An exposed tryptophan on a strand of the Rhodospirillales thioesterase is the most distinctive residue of this site, with acidic and basic side chains nearby. The binder is a 74-residue helical miniprotein. All structures and binding outcomes described here are computed, and none has been measured.

Target sequence: MSQPMNEQSPTIDTTRAETFRHWTPVTLRFSDQDSMGHINNVSYGAFVEAGRNAFVTQYLKPDTHPGIDFVLARVTIDFRAEMHYPGTIDVGTCIKRIGNSSITIGTGIFKDGVLHATAESTNVFIDLGTRKSCPVPADIRSELERLLIEAAGV

Starting binder sequence: MSRVLAELRAFAATGETSYTAFLAFLEERYGVDLSGREAWILYAYIPGVYSEERLREFRPDYERALRELREAAQ

Here is the predicted structure of the unmutated complex.
Amino acid sequence: MSQPMNEQSPTIDTTRAETFRHWTPVTLRFSDQDSMGHINNVSYGAFVEAGRNAFVTQYLKPDTHPGIDFVLARVTIDFRAEMHYPGTIDVGTCIKRIGNSSITIGTGIFKDGVLHATAESTNVFIDLGTRKSCPVPADIRSELERLLIEAAGV
Amino acid sequence: MSRVLAELRAFAATGETSYTAFLAFLEERYGVDLSGREAWILYAYIPGVYSEERLREFRPDYERALRELREAAQ
């Protein structure tokens, strides 16, 4: 059962570490672990946020667009393998899709080369004057399109 | 053994297993902007990251990435 989309749509596979160019280290804390010896599912949200914030700061540069806000609308996390304290995790972040007024940021959470979770974060650009969604600013769109091509070329 | 291979083995011998530590090592030592694919493949050849079967799949990419490091070290 195939979906005949356009032939040039990029495919972004966040389960492969080779997809990611932007990486954020996060040191696990004992308190991230639940009483069953697994990293608490709630903690994964913080790991995703750490990668997203670093990515947004580097590429979206909110100071250049003071009349526009960038709002997290949705996050989805797929838990793929149990993870344990201690150690440092490697949070990969990439662009997956660029819509008219929104972008989807992809995340892969790895520990010692093993994938533990993937996530998608949908973020919307908001005009502060109208409080309504607005198009992705052209300079940001151009940067994100370059990054999307790099992630798809894996 | 080339200088690059000796340095990659020295990194592996430190017990540093995180990919972000490996990226910092590459930046500090070589200063090159490898693609995310190339950097990860170099990392995957450190023992314990990929199985032997998976390593065989990426052999040509690994050799290409290693050549780029050798050129940068000159």

In the starting model, binder Y19, T20 and L23 on helix 2 cover that tryptophan, target W23, while binder W40 on helix 3 lies against target A17, E18, W23 and G113. Each candidate is built on and compared with the incumbent, the best design so far. All mutations are in the binder.

## Candidate 1

R54Y is predicted to impair binding. R54, on helix 4, sits near the like-charged target R16, so removing its charge might seem helpful. The tyrosine variant cannot be docked reliably, however, and the contacts do not explain why.

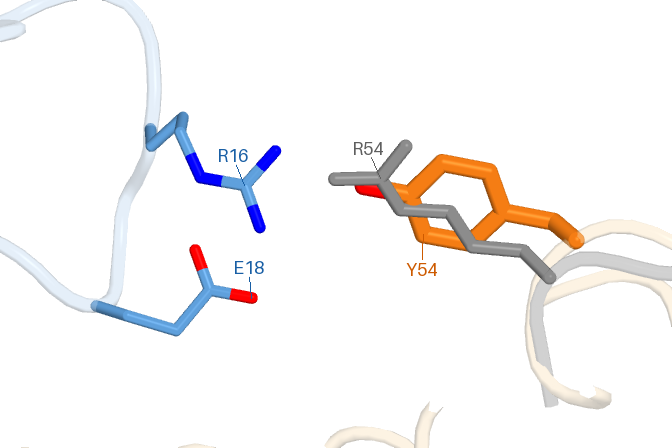
R54Y beside target R16 and E18, with the old side chain gray, the new one orange and target residues blue. In every panel, a dashed line is a polar contact in that particular model; the text follows the consensus of the predictions, so the two can differ.

## Candidate 2

V49A with E57D is predicted to bind more weakly. Loop residue V49 only grazes target G113, and E57 on helix 4 has no persistent contact. Shortening both leaves the binder's placement uncertain, for no evident reason.

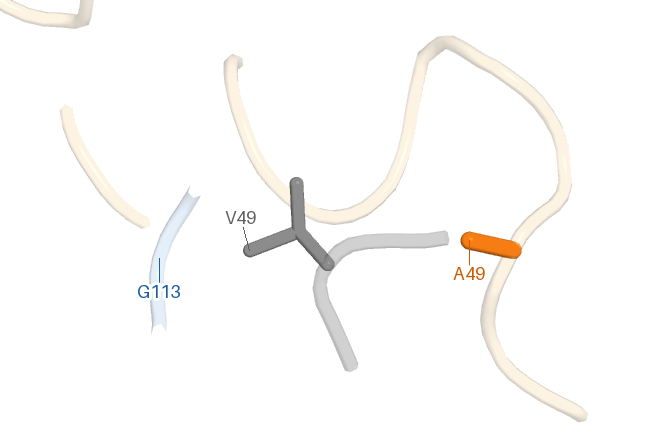
V49A near target G113.

## Candidate 3

I41A with F58L is predicted to improve binding and becomes the incumbent. Position 41, on helix 3, makes no lasting contact in either form. On helix 4, F58 brushes target R16 and E18, whereas leucine brushes only E18. The smaller side chains may let the helices settle differently, since binder R37 and R54 now form salt bridges with target E18. Neither mutation can be credited alone.

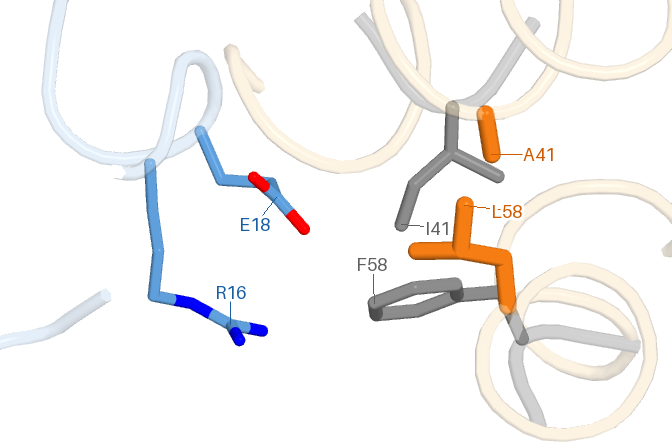
F58L and I41A with target R16 and E18.

## Candidate 4

R54G with E57D is predicted to be damaging. Glycine gives up the salt bridge to target E18 and may also loosen helix 4. D57 gains a salt bridge to target R16, which E57 only skimmed, but this apparently does not compensate.

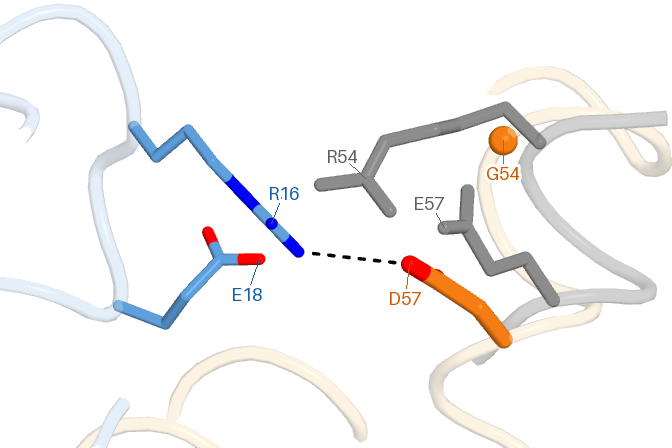
R54G and E57D with target R16 and E18.

## Candidate 5

A41E with Y50E is predicted to impair binding severely. A41 has no stable target contact, and loop residue Y50, which initially hydrogen-bonded to target E18, now only grazes target G113. No dependable complex emerges. Added negative charge could disturb the fold or repel E18, but this pair does not separate the two mutations.

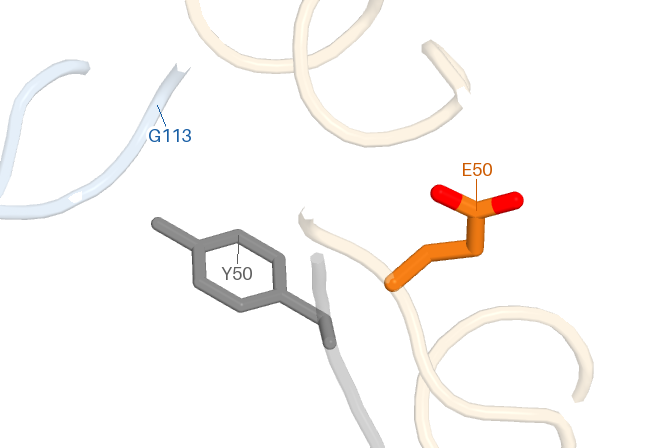
Y50E near target G113.

## Candidate 6

S35D with W40R is predicted to bind far more weakly. Loop residue S35 lightly touches target R21, whereas W40 rests against target A17, E18 and G113. The variant has no reliable placement. Exchanging a broad aromatic ring for a flexible, charged chain is the likelier cause, though it is not tested alone.

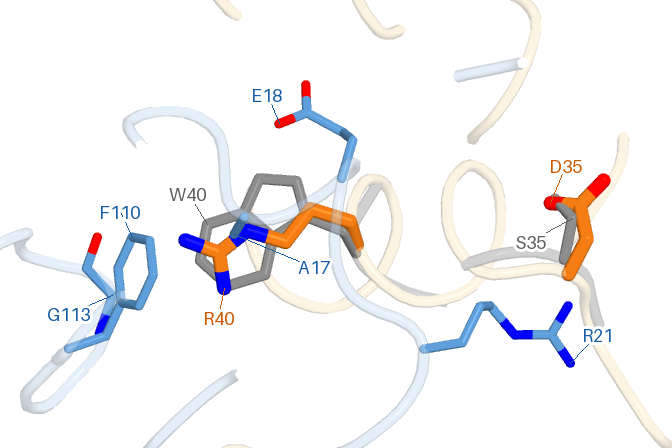
W40R and S35D with target A17, E18, R21, F110 and G113.

## Candidate 7

Y19H with L23I is predicted to be highly damaging. Y19 lies against target W23 and D90, with a backbone hydrogen bond to D90, and L23 also covers W23. A smaller, more polar ring and a β-branched neighbor may fit the indole poorly, although the model is too uncertain to show this.

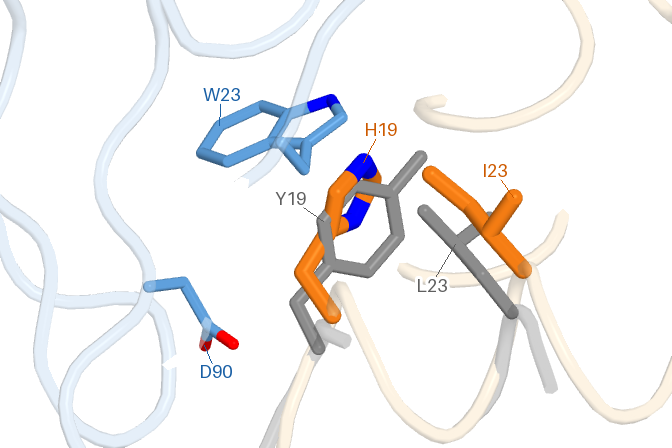
Y19H and L23I with target W23 and D90.

## Candidate 8

For T17Y with D33Y, the prediction is much weaker binding. Both are loop positions: T17 hydrogen-bonds to target D112, and D33 forms a salt bridge with target R21. The variant does not dock convincingly, perhaps because bulky rings replace short polar groups suited to these charged partners.

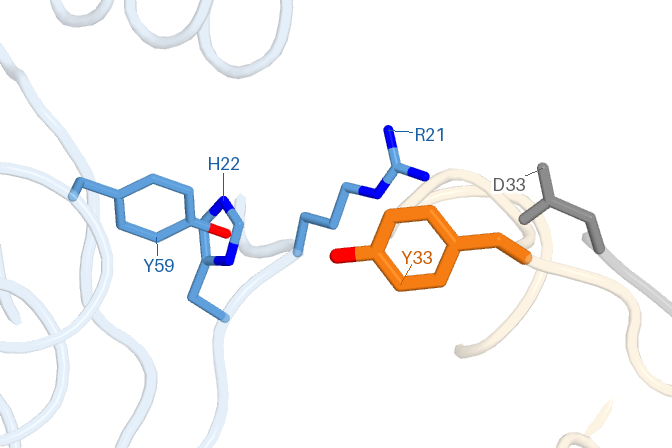
D33Y with target R21, H22 and Y59.

## Candidate 9

L34N with R37Y is predicted to impair binding sharply. Loop residue L34 has only slight contact with target R21. R37, on helix 3, lies along target E18 and pairs with its charge, despite the nearby target R16. Tyrosine cannot form that salt bridge, which may contribute to the lack of a well-defined complex.

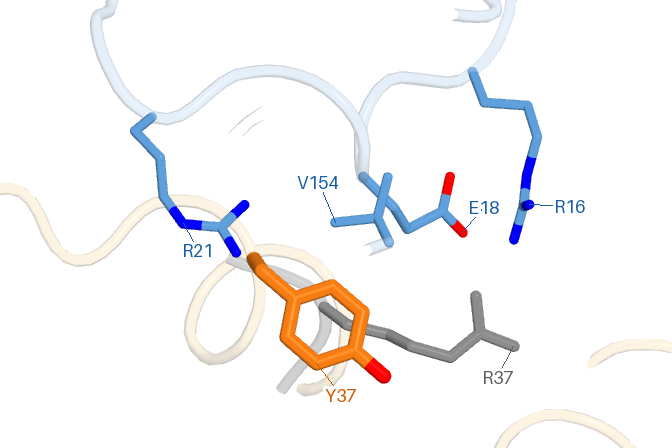
R37Y with target R16, E18, R21 and V154.

## Candidate 10

S35T is predicted to be tolerated, with essentially no change, and is not carried forward. Both residues just reach target R21, so the extra methyl group seems to find nothing useful to contact.

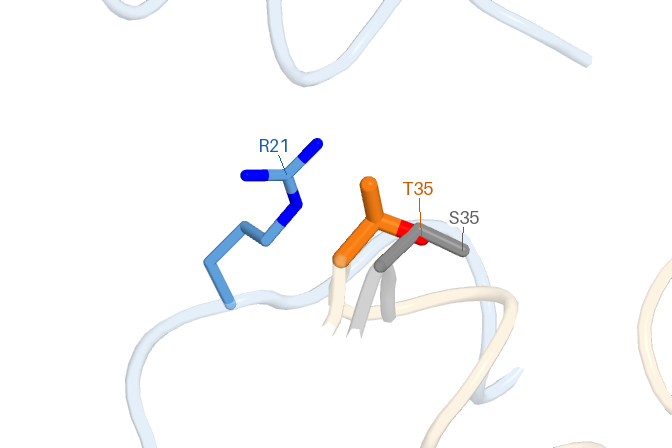
S35T beside target R21.

## Candidate 11

E7D with Y50E is predicted to bind more tightly and becomes the incumbent. Position 7, on helix 1, stays clear of the target, and E50 loses the tyrosine's faint contact with target G113. These contacts do not explain the gain. Because Y50E also appears in candidate 5, suspicion there shifts toward A41E, although E7D could be compensating here.

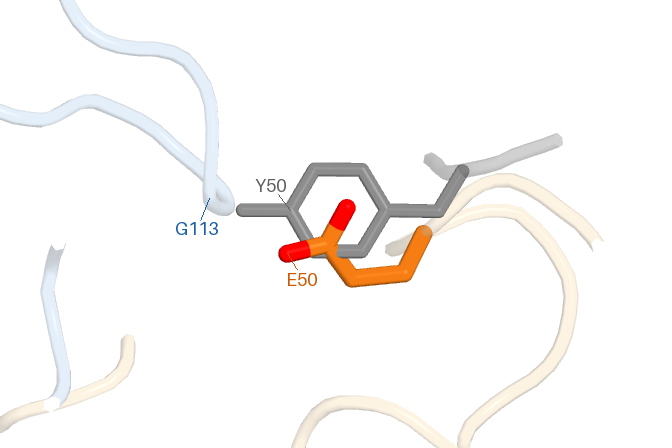
Y50E near target G113.

## Candidate 12

T20V is predicted to impair binding. Valine preserves the helix 2 threonine's packing against target W23, P25 and D90 and its backbone hydrogen bond to D90, but loses the side-chain hydrogen bond to that aspartate. Nearby, binder S18 trades contact with target T88 for a hydrogen bond to D90, and binder T17 settles against target D112. Since valine and threonine are nearly the same shape, the missing hydroxyl probably accounts for the loss.

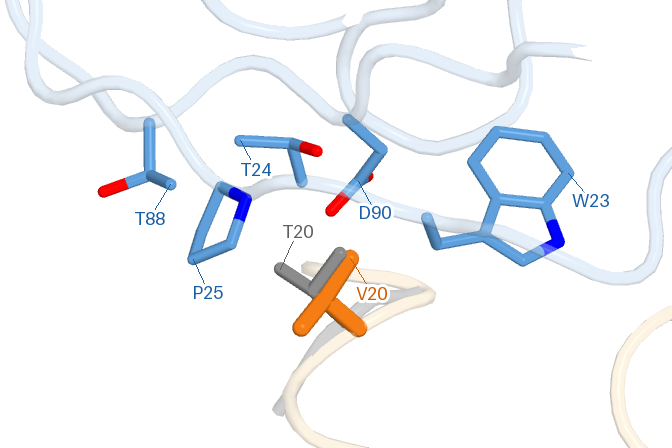
T20V with target W23, T24, P25, T88 and D90.

## Candidate 13

Y19K with E57I is predicted to be severely damaging. Lysine removes the ring that meets target W23 and D90, and isoleucine removes the salt bridge that E57 makes with target R16 in this incumbent. Either could underlie the variant's uncertain placement.

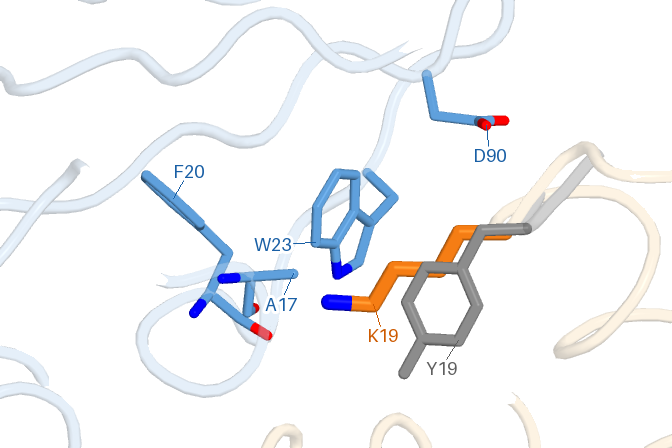
Y19K with target A17, F20, W23 and D90.

## Candidate 14

T17S is predicted to leave binding about the same, and the incumbent stays. Serine hydrogen-bonds to target D112, which threonine only grazes in this model. Either small hydroxyl residue appears to suit the position.

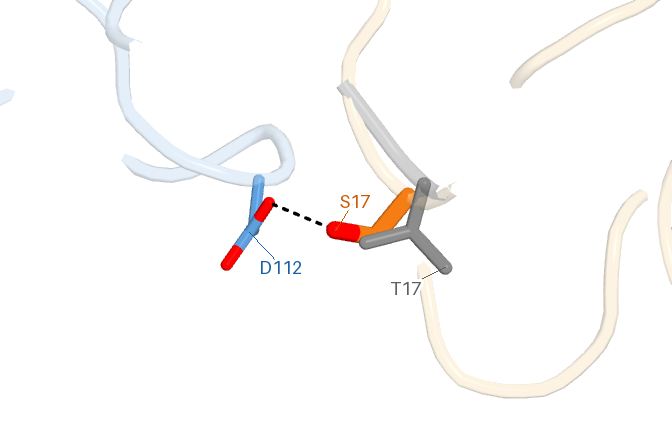
T17S beside target D112.

## Candidate 15

Y19F with T20S is predicted to bind much more weakly. Both original residues contact target W23 and D90, and T20 also meets target P25. The mutations remove only a hydroxyl and a methyl group, respectively, yet no trustworthy complex results. This suggests a closely fitted patch, without showing which group matters.

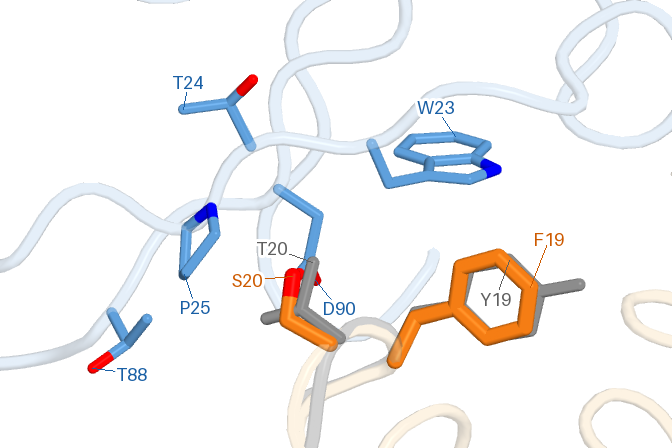
T20S and Y19F with target W23, T24, P25, T88 and D90.

## Candidate 16

L23F with E57I is predicted to impair binding greatly, and its docking is unresolved. Phenylalanine may be too bulky where L23 meets target W23, and the E57 salt bridge to target R16 is again removed. E57I is shared with candidate 13, so neither result can be assigned to helix 2 alone.

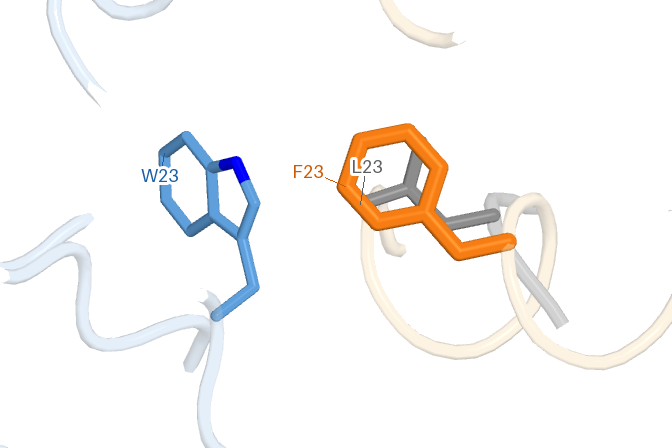
L23F beside target W23.

## Candidate 17

P47Y is predicted to be strongly advantageous and becomes the incumbent. Neither residue at this helix 3 position makes sustained target contact, so the effect is probably indirect: replacing proline restores a backbone amide and may regularize the helix. Binder Y43 gains a hydrogen bond to the backbone of target G113, binder S18 gains one to target D90, and binder T17 rests against target D112. The improvement comes despite the loss of binder T20's packing with target W23 and D90, and of the salt bridge from binder E57 to target R16.

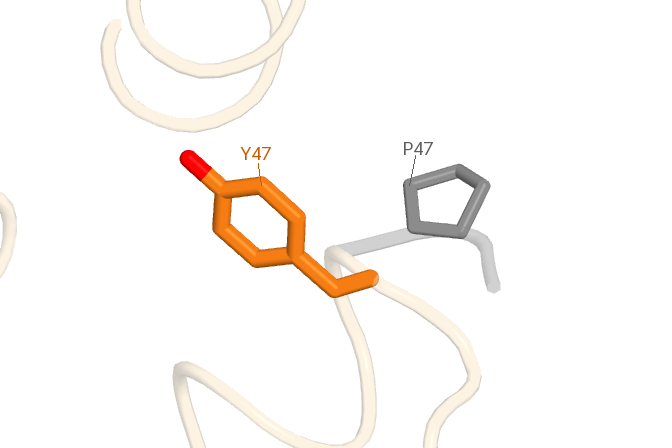
P47Y, with no target residue close enough to be drawn.

## Candidate 18

S18A with R54L is predicted to bind far more weakly. Loop residue 18 loses its hydrogen bond to target D90 and instead leans on target T88. L54 loses the salt bridge to target E18 and retains only slight contact with target R16. Binder T20 regains packing with target W23 and D90, while binder R37 leaves target V154 and approaches the like-charged R16. The lost polar bonds plausibly dominate, though their shares are unknown.

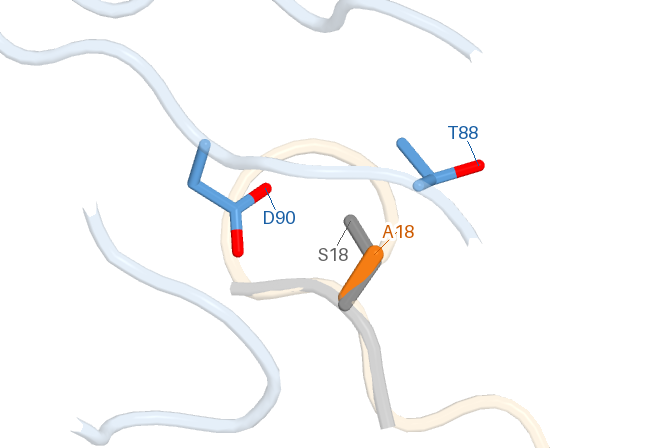
S18A with target T88 and D90.

## Final design

Candidate 17 is the best overall. It carries E7D, I41A, P47Y, Y50E and F58L, has a confidently modelled interface, and is predicted to bind far more tightly than the starting design.

Final binder sequence: MSRVLADLRAFAATGETSYTAFLAFLEERYGVDLSGREAWALYAYIYGVESEERLRELRPDYERALRELREAAQ

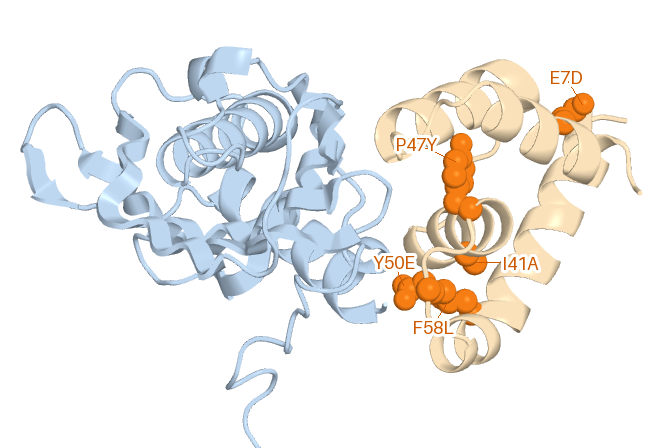
The final complex, with the target pale blue, the binder pale orange and side chains that differ from the start as orange spheres.

## What the target favors

The predictions favor binder Y19 and L23 against target W23, with small hydroxyl residues at binder positions 17, 18 and 20. Threonine or serine at 17 serves target D112, while S18, T20 and the backbone at 19 and 20 hydrogen-bond to target D90. The binder's aromatic W40 covers target A17, E18 and G113, and Y43 reaches the G113 backbone. Binder R37 and R54 pair with target E18, and binder D33 with target R21.

The predictions disfavor removing the hydroxyl at binder position 20 or replacing R54, despite its proximity to target R16. Changes to Y19, L23, D33, R37 and W40 also look risky, although each is tested only in a pair. A salt bridge to target R16 appears dispensable. The predicted gains come from positions with little direct contact, most clearly tyrosine in place of proline at binder position 47, which suggests preserving the contact residues and refining the scaffold that presents them.